The target was an MmcQ/YjbR family DNA-binding protein.

Target sequence: MTGDEIRKIAFKIASQLPKSELDYPFGEDIPVFKVLGKVFMLSFDLQGQKVINLKVQPEHGEMLRDVYPSIRVGYHMNKRHWISVYEAEQIDANFIQDLVETSYELVSKTLTKAQKQILAIHQHT

Starting nanobody, numbered sequentially along the chain: QVQLVESGGALVQPGGSLRLSCAASGFTIRDYKFRWYRQAPGKEREWVAGIHVSIGVISYEDSVEGRFTISRDDARNTVYLQMNSLKPEDTAVYYCAAANRFYTARIPAYWGQGTQVTVSS

A model of the two together, with the target as the first chain:
């Protein structure tokens, strides 16, 4: 899967998640997806390749980087809690969906109780 | 200690319906992501449907969307796959798999033994 294909799928999945909002806090070249104000995905161009950054559990991120050469420490992000996903043949749409949903879940865990209630209502409707 | 047990696989005619069950024990399904996979003879295992229970997100592989429905029953700690309008190409062993909600479902922590679905006249 190319970087363009990865970005297209990741954006589709992220935009469909409950209370997901797209913003451009760093300019039009760096789309940022947030859930109730917290970033769970961003995308940028690096050396001609489209890359996405996603949140991970640190130990899980280590396992992903060991198994997938195209998954690396988060570029310009906390390297323990973020990964960067680069283009590769072993990266497919179902895997991207899983990674985006996982990042969203991790970020949603940090929300207040009231915010989590907002998400629970929207997730069930 | 932890188990996933699939049931409900059978022989059916084309156009028929089946409901598969994935009963979980040793953990609550609310903390997990579930996926149904299938493997036909001589083919690689393929993803069919998924549910991210904690956020209520459901997804389907294109060839089954509109025919298959994934659902859950929290009281029975069970995930279901309702399969309608079955076709011969749906013939496969169906597997249920689970991963913690904070980890990739691509590398599931638990798998069921599989249940055989055969669609034939």
């Amino acid at each position: 899967m190319t970087g363009d294909e990865i970005r297209k799928i990741a954006f589709k999945i992220a935009s469909q998640l409950p209370k997901s909002e797209l913003d451009y806090p760093f300019g039009e070249d760096i789309p940022v997806f947030k859930v109730l104000g917290k970033v769970f995905m961003l995308s940028f161009d690096l050396q001609g390749q489209k890359v996405i950054n996603l949140k991970v559990q640190p130990e899980h991120g280590e396992m992903l980087r060991d198994v997938y050469p195209s998954i690396r420490v988060g570029y310009h992000m906390n390297k323990r809690h973020w990964i960067s996903v680069y283009e590769a043949e072993q990266i497919d749409a179902n895997f991207i969906q899983d990674l985006v949903e996982t990042s969203y879940e991790l970020v949603s865990k940090t929300l207040t109780k009231a915010q989590k209630q907002i998400l629970a209502i929207h997730q069930h409707t | 200690q932890v188990q996933l047990v699939e049931s409900g696989g059978a022989l059916v005619q084309p156009g028929g319906s089946l409901r598969l069950s994935c009963a979980a024990s040793g953990f609550t399904i609310r903390d997990y992501k579930f996926r149904w996979y299938r493997q036909a003879p001589g083919k690689e295992r393929e993803w069919v449907a998924g549910i991210h229970v904690s956020i209520g997100v459901i997804s389907y592989e294109d060839s089954v969307e509109g025919r298959f429905t994934i659902s859950r029953d929290d009281a029975r700690n069970t995930v279901y796959l309702q399969m309608n309008s079955l076709k011969p190409e749906d013939t496969a062993v169906y597997y249920c798999a689970a991963a913690n909600r904070f980890y990739t479902a691509r590398i599931p922590a638990y798998w069921g033994q599989g249940t055989q679905v055969t669609v034939s006249s």

All structures and binding outcomes were computed predictions rather than laboratory measurements.

The likely effect of the first change, p.Ile55Asp, was weaker predicted binding than that of the starting nanobody, which remained the template (the best design so far). In CDR2, Ile55 had rested against target Tyr104, Glu105 and Gln123, whereas the candidate could not be placed reliably on the target. Aspartate presumably removed a useful nonpolar surface and brought a negative charge close to that of target Glu105.

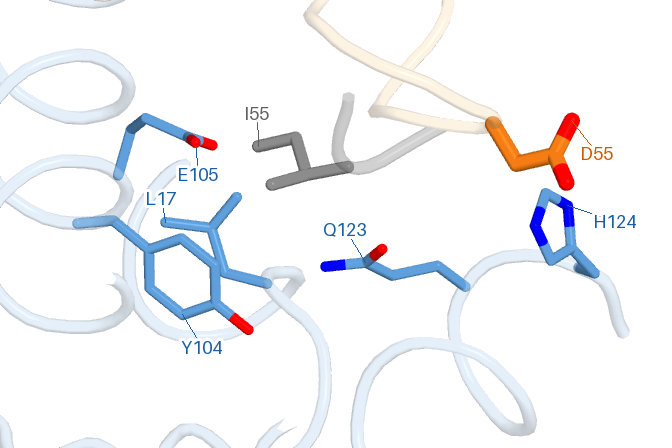
The p.Ile55Asp change is overlaid on the template's pose near target Tyr104, Glu105 and Gln123, with the old side chain gray, the new one orange and target residues blue. Throughout, dashed lines are the polar contacts of just the one model drawn; the discussion ignores those that don't recur across predictions.

With p.His52Asp and p.Arg106Lys engineered into the template, the nanobody was predicted to be a looser partner. His52 in CDR2 had lain against target Glu101 and Glu105, while Arg106 in CDR3 had formed a salt bridge with target Asp92 and contacted Phe95. No dependable binding geometry emerged. An aspartate beside two glutamates would plausibly be repelled, but the effects of the two changes could not be separated.

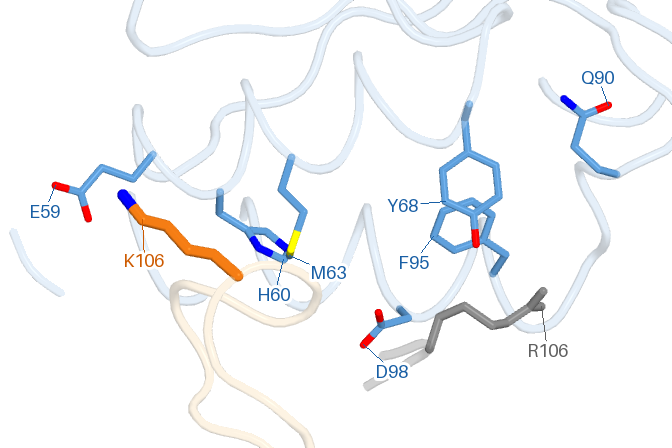
The p.Arg106Lys change is overlaid on the template's pose near target Tyr68, Gln90, Phe95 and Asp98.

On the next prediction, p.Arg106Tyr alone made binding weaker. The candidate's position was uncertain, so it was unclear what replaced the arginine's contacts with target Asp92 and Phe95. Tyrosine exchanged a flexible, charged side chain for a large, rigid ring, which may have fitted this site poorly.

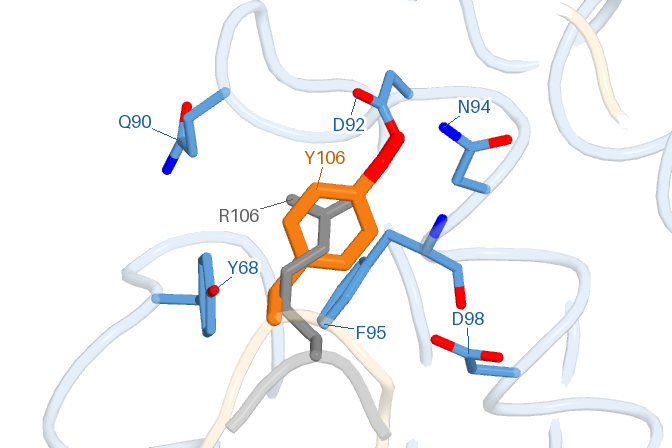
The p.Arg106Tyr change is shown with target Tyr68, Asp92, Asn94 and Phe95.

In essence, p.Phe102Gly in CDR3 moved predicted binding neither up nor down, and the template was kept. The phenylalanine had packed against target Gln57, Glu105, Leu106 and Lys109; glycine instead made a backbone hydrogen bond to Glu105. Nearby, binder Thr104 traded its hydrogen bond to target Asp98 for one to His60 and gained packing against Asp98 and Leu99. These adjustments may have offset the loss of the ring.

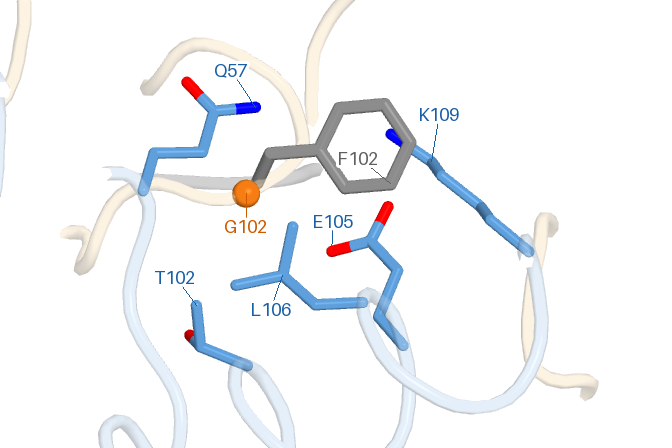
The p.Phe102Gly change is shown with target Gln57, Glu105, Leu106 and Lys109.

Compared with the template, the candidate carrying p.Lys33Leu showed a loss of predicted affinity. Lys33 in CDR1 had made a salt bridge with target Asp98 and a hydrogen bond to target Thr102. The new complex was not modelled with confidence, but a leucine side chain can form neither interaction, which suggested that this polar site favored the lysine's charged amine.

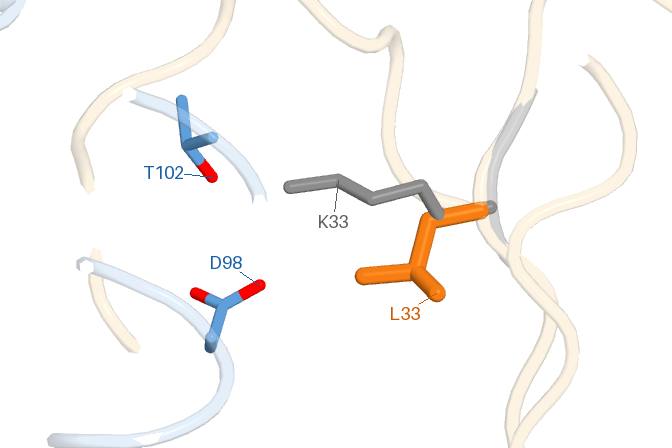
The p.Lys33Leu change is overlaid on the template's pose beside target Asp98 and Thr102.

The p.Arg101Glu candidate, set against the template, was a weaker binder in the prediction. Arg101 in CDR3 had lain along target Glu105 and formed a salt bridge with it. The candidate had no well-defined placement, although reversing the charge would be expected to turn that attraction into repulsion.

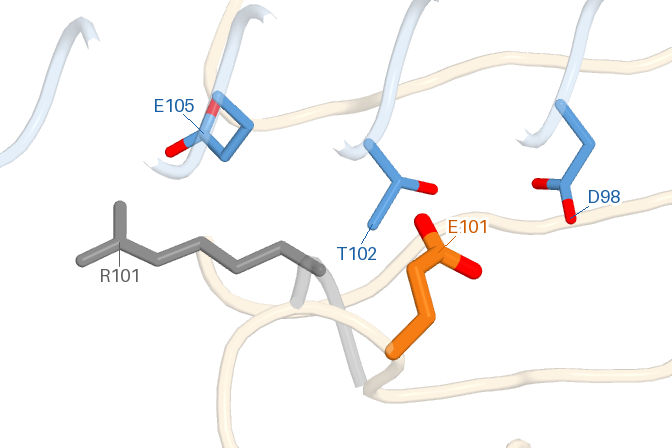
The p.Arg101Glu change is overlaid on the template's pose near target Asp98, Thr102 and Glu105.

The expected effect of combining p.Arg101Leu with p.Tyr103Trp was weaker binding. In the template, these CDR3 residues had engaged target Glu105 and His60, respectively; the contacts of their replacements could not be established. Leucine could not keep the salt bridge, consistent with the preceding result, but the larger ring of tryptophan may also have contributed.

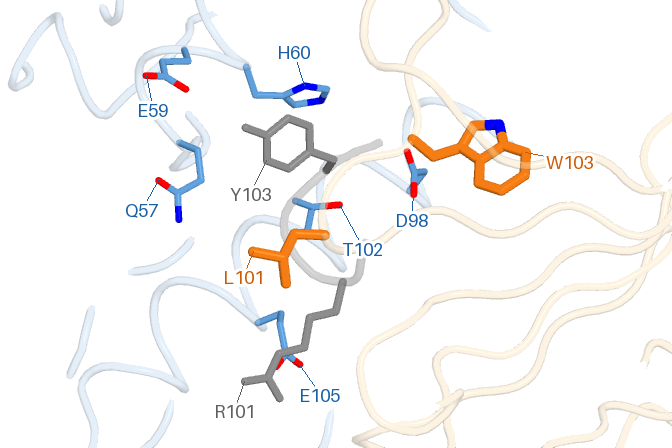
The p.Arg101Leu and p.Tyr103Trp changes are overlaid on the template's pose near target Gln57, His60 and Glu105.

Once p.Arg101Pro was introduced, the target was predicted to find the nanobody a looser partner. No trustworthy arrangement of the complex was obtained. Proline may have constrained the CDR3 backbone, but the simplest inference was that glutamate, leucine and proline all lacked the positive charge that paired with target Glu105.

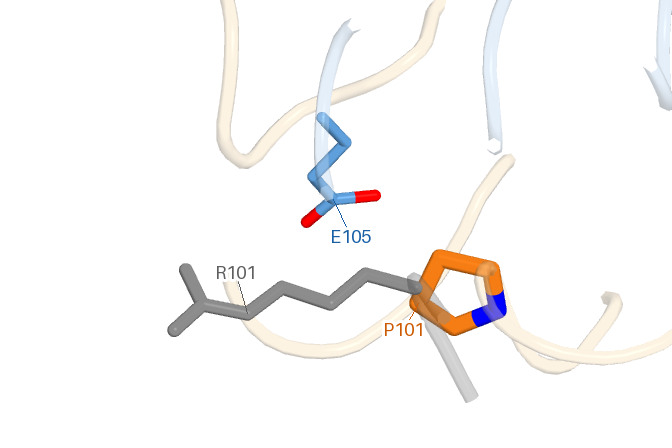
The p.Arg101Pro change is shown beside target Glu105.

As modelled, p.Thr104Pro together with p.Arg106Phe made binding weaker. Binder Thr104 had packed against target His60, hydrogen bonded to it through the backbone and also bonded to Asp98, while binder Arg106 had engaged target Asp92 and Phe95. The candidate's binding mode was unresolved. Proline could have distorted CDR3, or phenylalanine could have fitted poorly, as suggested for tyrosine; neither effect was isolated.

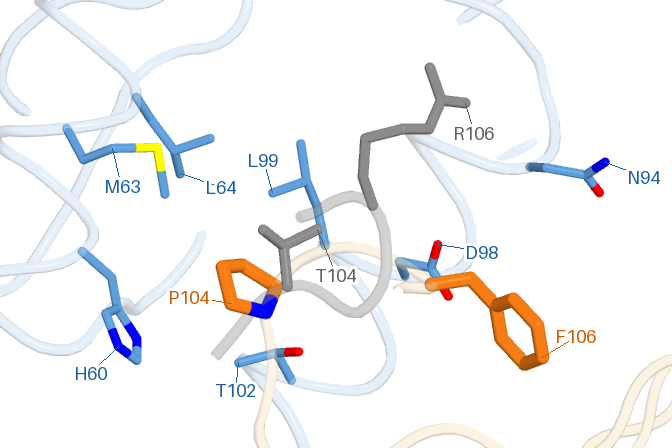
The p.Thr104Pro and p.Arg106Phe changes are shown with target His60, Leu64, Asn94 and Asp98.

Taken together, p.His52Asn and p.Ala105Ile pushed predicted binding upward, and this candidate became the template. Where the histidine had packed against target Glu101 and Glu105, Asn52 formed a hydrogen bond to Glu105. In CDR3, Ile105 kept the backbone hydrogen bond to target Asp98 and added packing against it. Binder Arg35 gained a salt bridge with target Glu101, and binder Thr104 exchanged its hydrogen bond to target Asp98 for packing there and a new bond to His60. Better polar pairing and closer packing may both have helped, but neither change was tested alone.

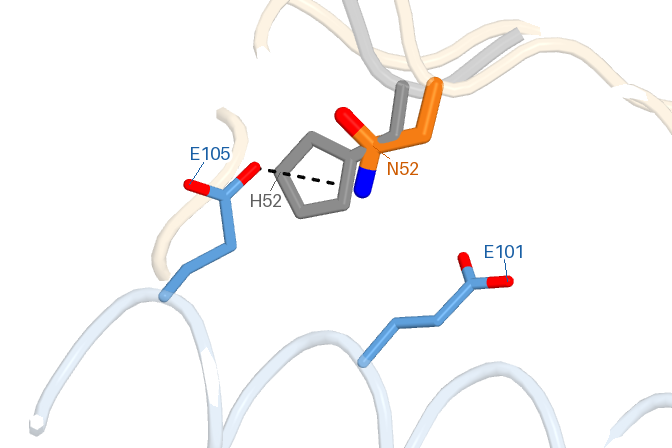
The p.His52Asn change is shown beside target Glu101 and Glu105.

Relative to this new template, the candidate carrying p.Ser54Tyr showed a gain in computed affinity, and the change was carried forward. Ser54 in CDR2 had hydrogen bonded to target Glu105, whereas the tyrosine only grazed target Glu105 and Gln123. These contacts did not explain the improvement.

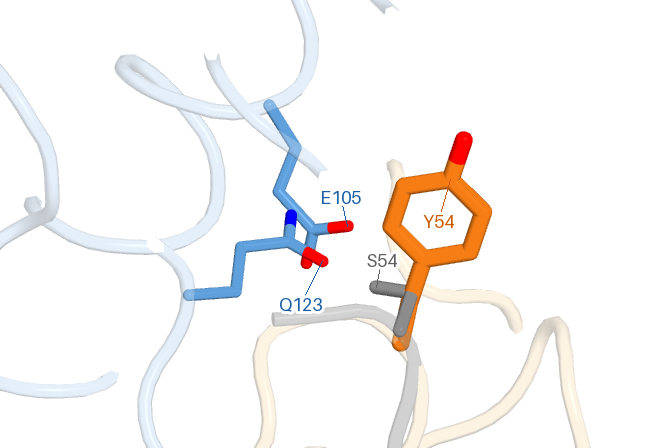
The p.Ser54Tyr change is shown beside target Glu105 and Gln123.

The p.Thr104Gln candidate was predicted to be about equivalent to the template and was not adopted. Threonine had hydrogen bonded to target His60 and packed against His60, Phe95, Asp98 and Leu99. Glutamine kept the backbone bond to His60 and the Leu99 contact, giving up the others while reaching target Leu64 and Thr102. Binder Arg35 also gained a hydrogen bond to target Asn94, and binder Ile105 gained packing against target Asp98. One set of contacts appeared to compensate for the other.

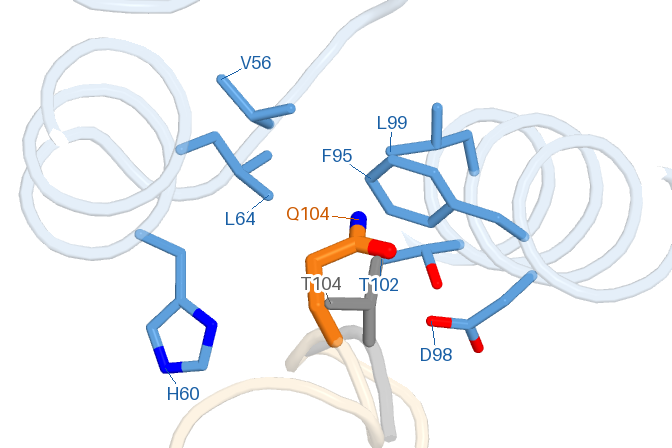
The p.Thr104Gln change is shown with target His60, Leu64, Leu99 and Thr102.

The predicted effect of p.Phe102Lys was that binding became much weaker. The template's phenylalanine had rested on target Glu105, Leu106 and Lys109, and the candidate could not be positioned with any certainty. Because glycine had been tolerated here in an earlier template, loss of the ring alone was an unlikely cause. More plausibly, a positive charge was unfavorable beside the target's nonpolar Leu106 and like-charged Lys109.

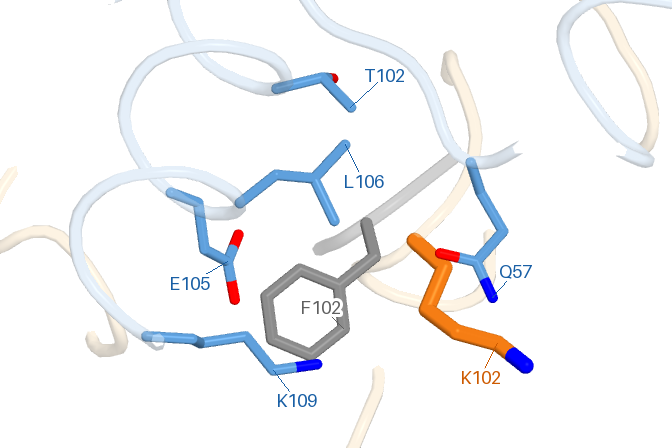
The p.Phe102Lys change is shown with target Glu105, Leu106 and Lys109.

With p.Pro108Phe built into CDR3, the nanobody was modelled as a tighter partner and became the template. Proline had made only glancing contact with target His60 and Met63, whereas phenylalanine packed against both. Elsewhere, binder Arg35 gained a hydrogen bond to target Asn94, and packing against target Asp98 was gained by binder Ile105 and lost by binder Thr104. The aromatic ring probably covered a surface that proline was too small to reach fully.

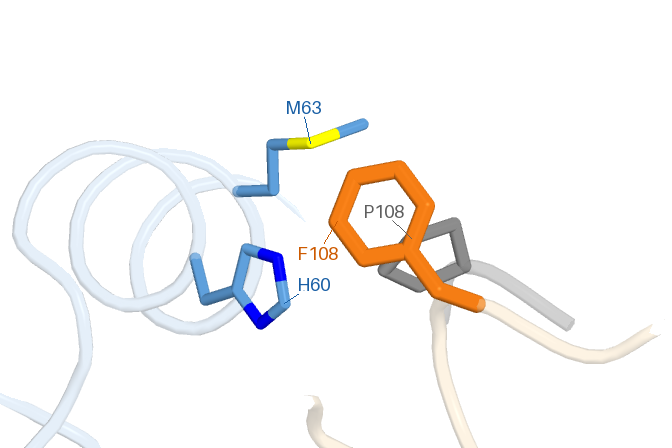
The p.Pro108Phe change is shown beside target His60 and Met63.

According to the prediction, p.Phe102Tyr with p.Thr104Lys made binding far weaker. Binder Phe102 had contacted target Glu105, Leu106 and Lys109, while binder Thr104 in this template had touched target Leu64 and made a backbone hydrogen bond to His60. No reliable complex was obtained. Placing a charged lysine near Leu64 may have been costly, although a penalty from the tyrosine's added hydroxyl could not be excluded.

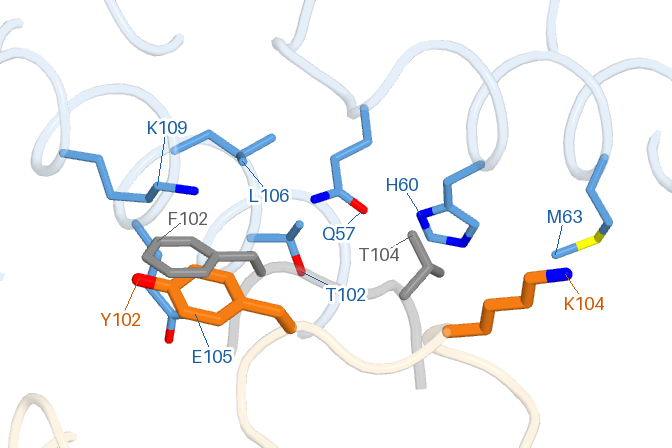
The p.Phe102Tyr and p.Thr104Lys changes are shown with target His60, Met63, Glu105, Leu106 and Lys109.

Overall, p.Arg35Ser and p.Arg106Leu pushed computed binding downward. Arg35 in CDR1 had formed salt bridges with target Asp98 and Glu101 and a hydrogen bond to Asn94, whereas serine scarcely reached Asn94. Binder Leu106 lost the salt bridge with target Asp92 but packed against Phe95 and Asp98. Loss of the Arg35 network was a plausible cause, though the paired changes left its share uncertain.

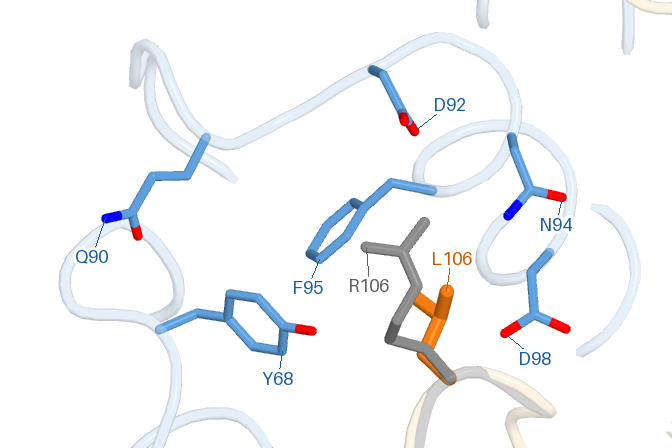
The p.Arg106Leu change is shown with target Asp92, Asn94, Phe95 and Asp98.

In comparison with the template, the candidate carrying p.Lys33His and p.Thr104His showed a large loss of predicted affinity. Binder Lys33 had bonded to target Asp98 and Thr102, and binder Thr104 had engaged target His60 and Leu64. Contacts could not be confidently assigned to either histidine. Being shorter than lysine and mostly neutral, histidine probably paired poorly with Asp98, and its ring may have crowded the threonine's site. Either change, or both, could have been responsible.

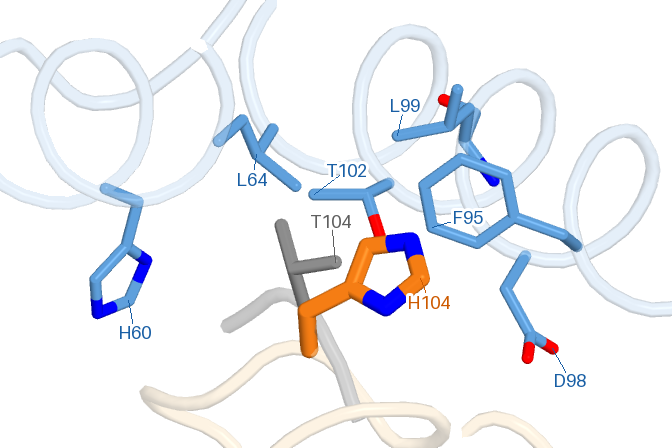
The p.Thr104His change is shown with target His60, Leu64, Phe95, Asp98 and Leu99.

The p.Arg106His candidate, set against the template, was a roughly equivalent binder in the prediction, so the arginine was retained. Histidine gave up the salt bridge with target Asp92, stayed against Phe95, and both packed against and hydrogen bonded to Asn94. Binder Arg35 lost its salt bridge with target Glu101. The pairing with Asp92 thus appeared replaceable when a compact polar ring supplied other contacts.

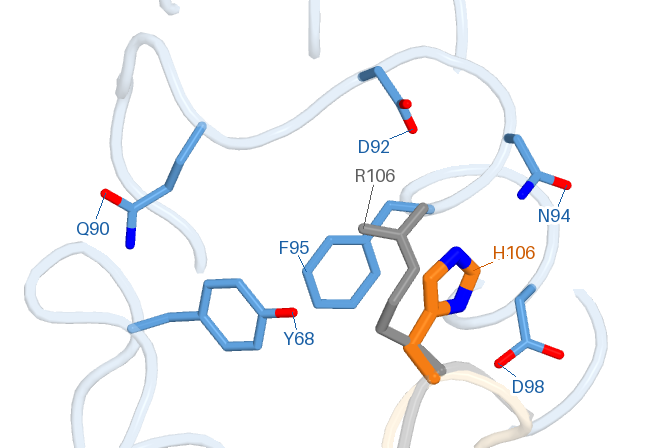
The p.Arg106His change is shown with target Asp92, Asn94 and Phe95.

The best design overall carried p.His52Asn, p.Ser54Tyr, p.Ala105Ile and p.Pro108Phe. It was predicted to bind far better than the starting nanobody, and its interface was modelled with confidence.

Final sequence: QVQLVESGGALVQPGGSLRLSCAASGFTIRDYKFRWYRQAPGKEREWVAGINVYIGVISYEDSVEGRFTISRDDARNTVYLQMNSLKPEDTAVYYCAAANRFYTIRIFAYWGQGTQVTVSS

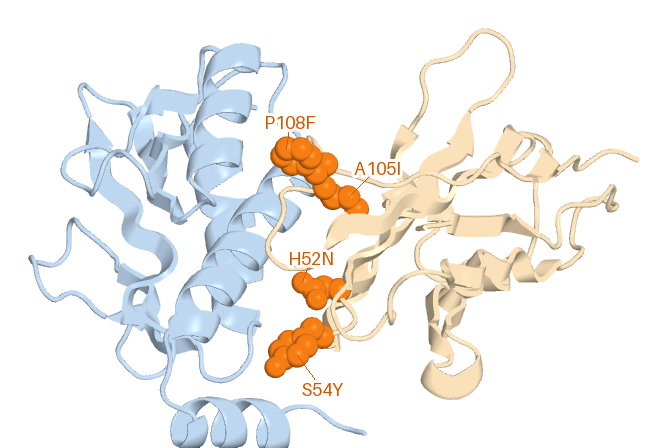
The whole final complex is shown with the target pale blue, the binder pale orange and the side chains that differ from the start as orange spheres.

The predictions favored a binder that met the target's acidic helical face with positive charges and hydrogen bond donors. Binder Lys33 paired with target Asp98, binder Arg35 with target Asp98 and Glu101, and binder Arg101 and Asn52 with target Glu105. Single changes supported the importance of Lys33 and Arg101, whereas the evidence for Arg35 and Asn52 came from paired changes. Binder framework residues Trp47 and Ser59 added hydrogen bonds to target Asn94 and Gln97 but were never varied.

Around these polar contacts, the predictions favored nonpolar packing: binder Ile55 against target Tyr104, and an aromatic ring at binder position 108 against target His60 and Met63. The unvaried binder Ile107 covered target Met63, Leu64 and Tyr68. Binder Ile105 was favored together with Asn52, and Tyr54 was favored for reasons its contacts did not reveal. Some binder positions allowed alternatives, without predicted gain: glycine for phenylalanine at 102, glutamine for threonine at 104, and histidine for arginine at 106.

On these predictions, the binder changes to avoid were loss of the positive charge at 33 or 101, aspartate at 55, tyrosine at 106 and especially lysine at 102. Serine at 35, aspartate at 52, and proline, lysine or histidine at 104 also warranted caution, although each was disfavored only in combination with another change.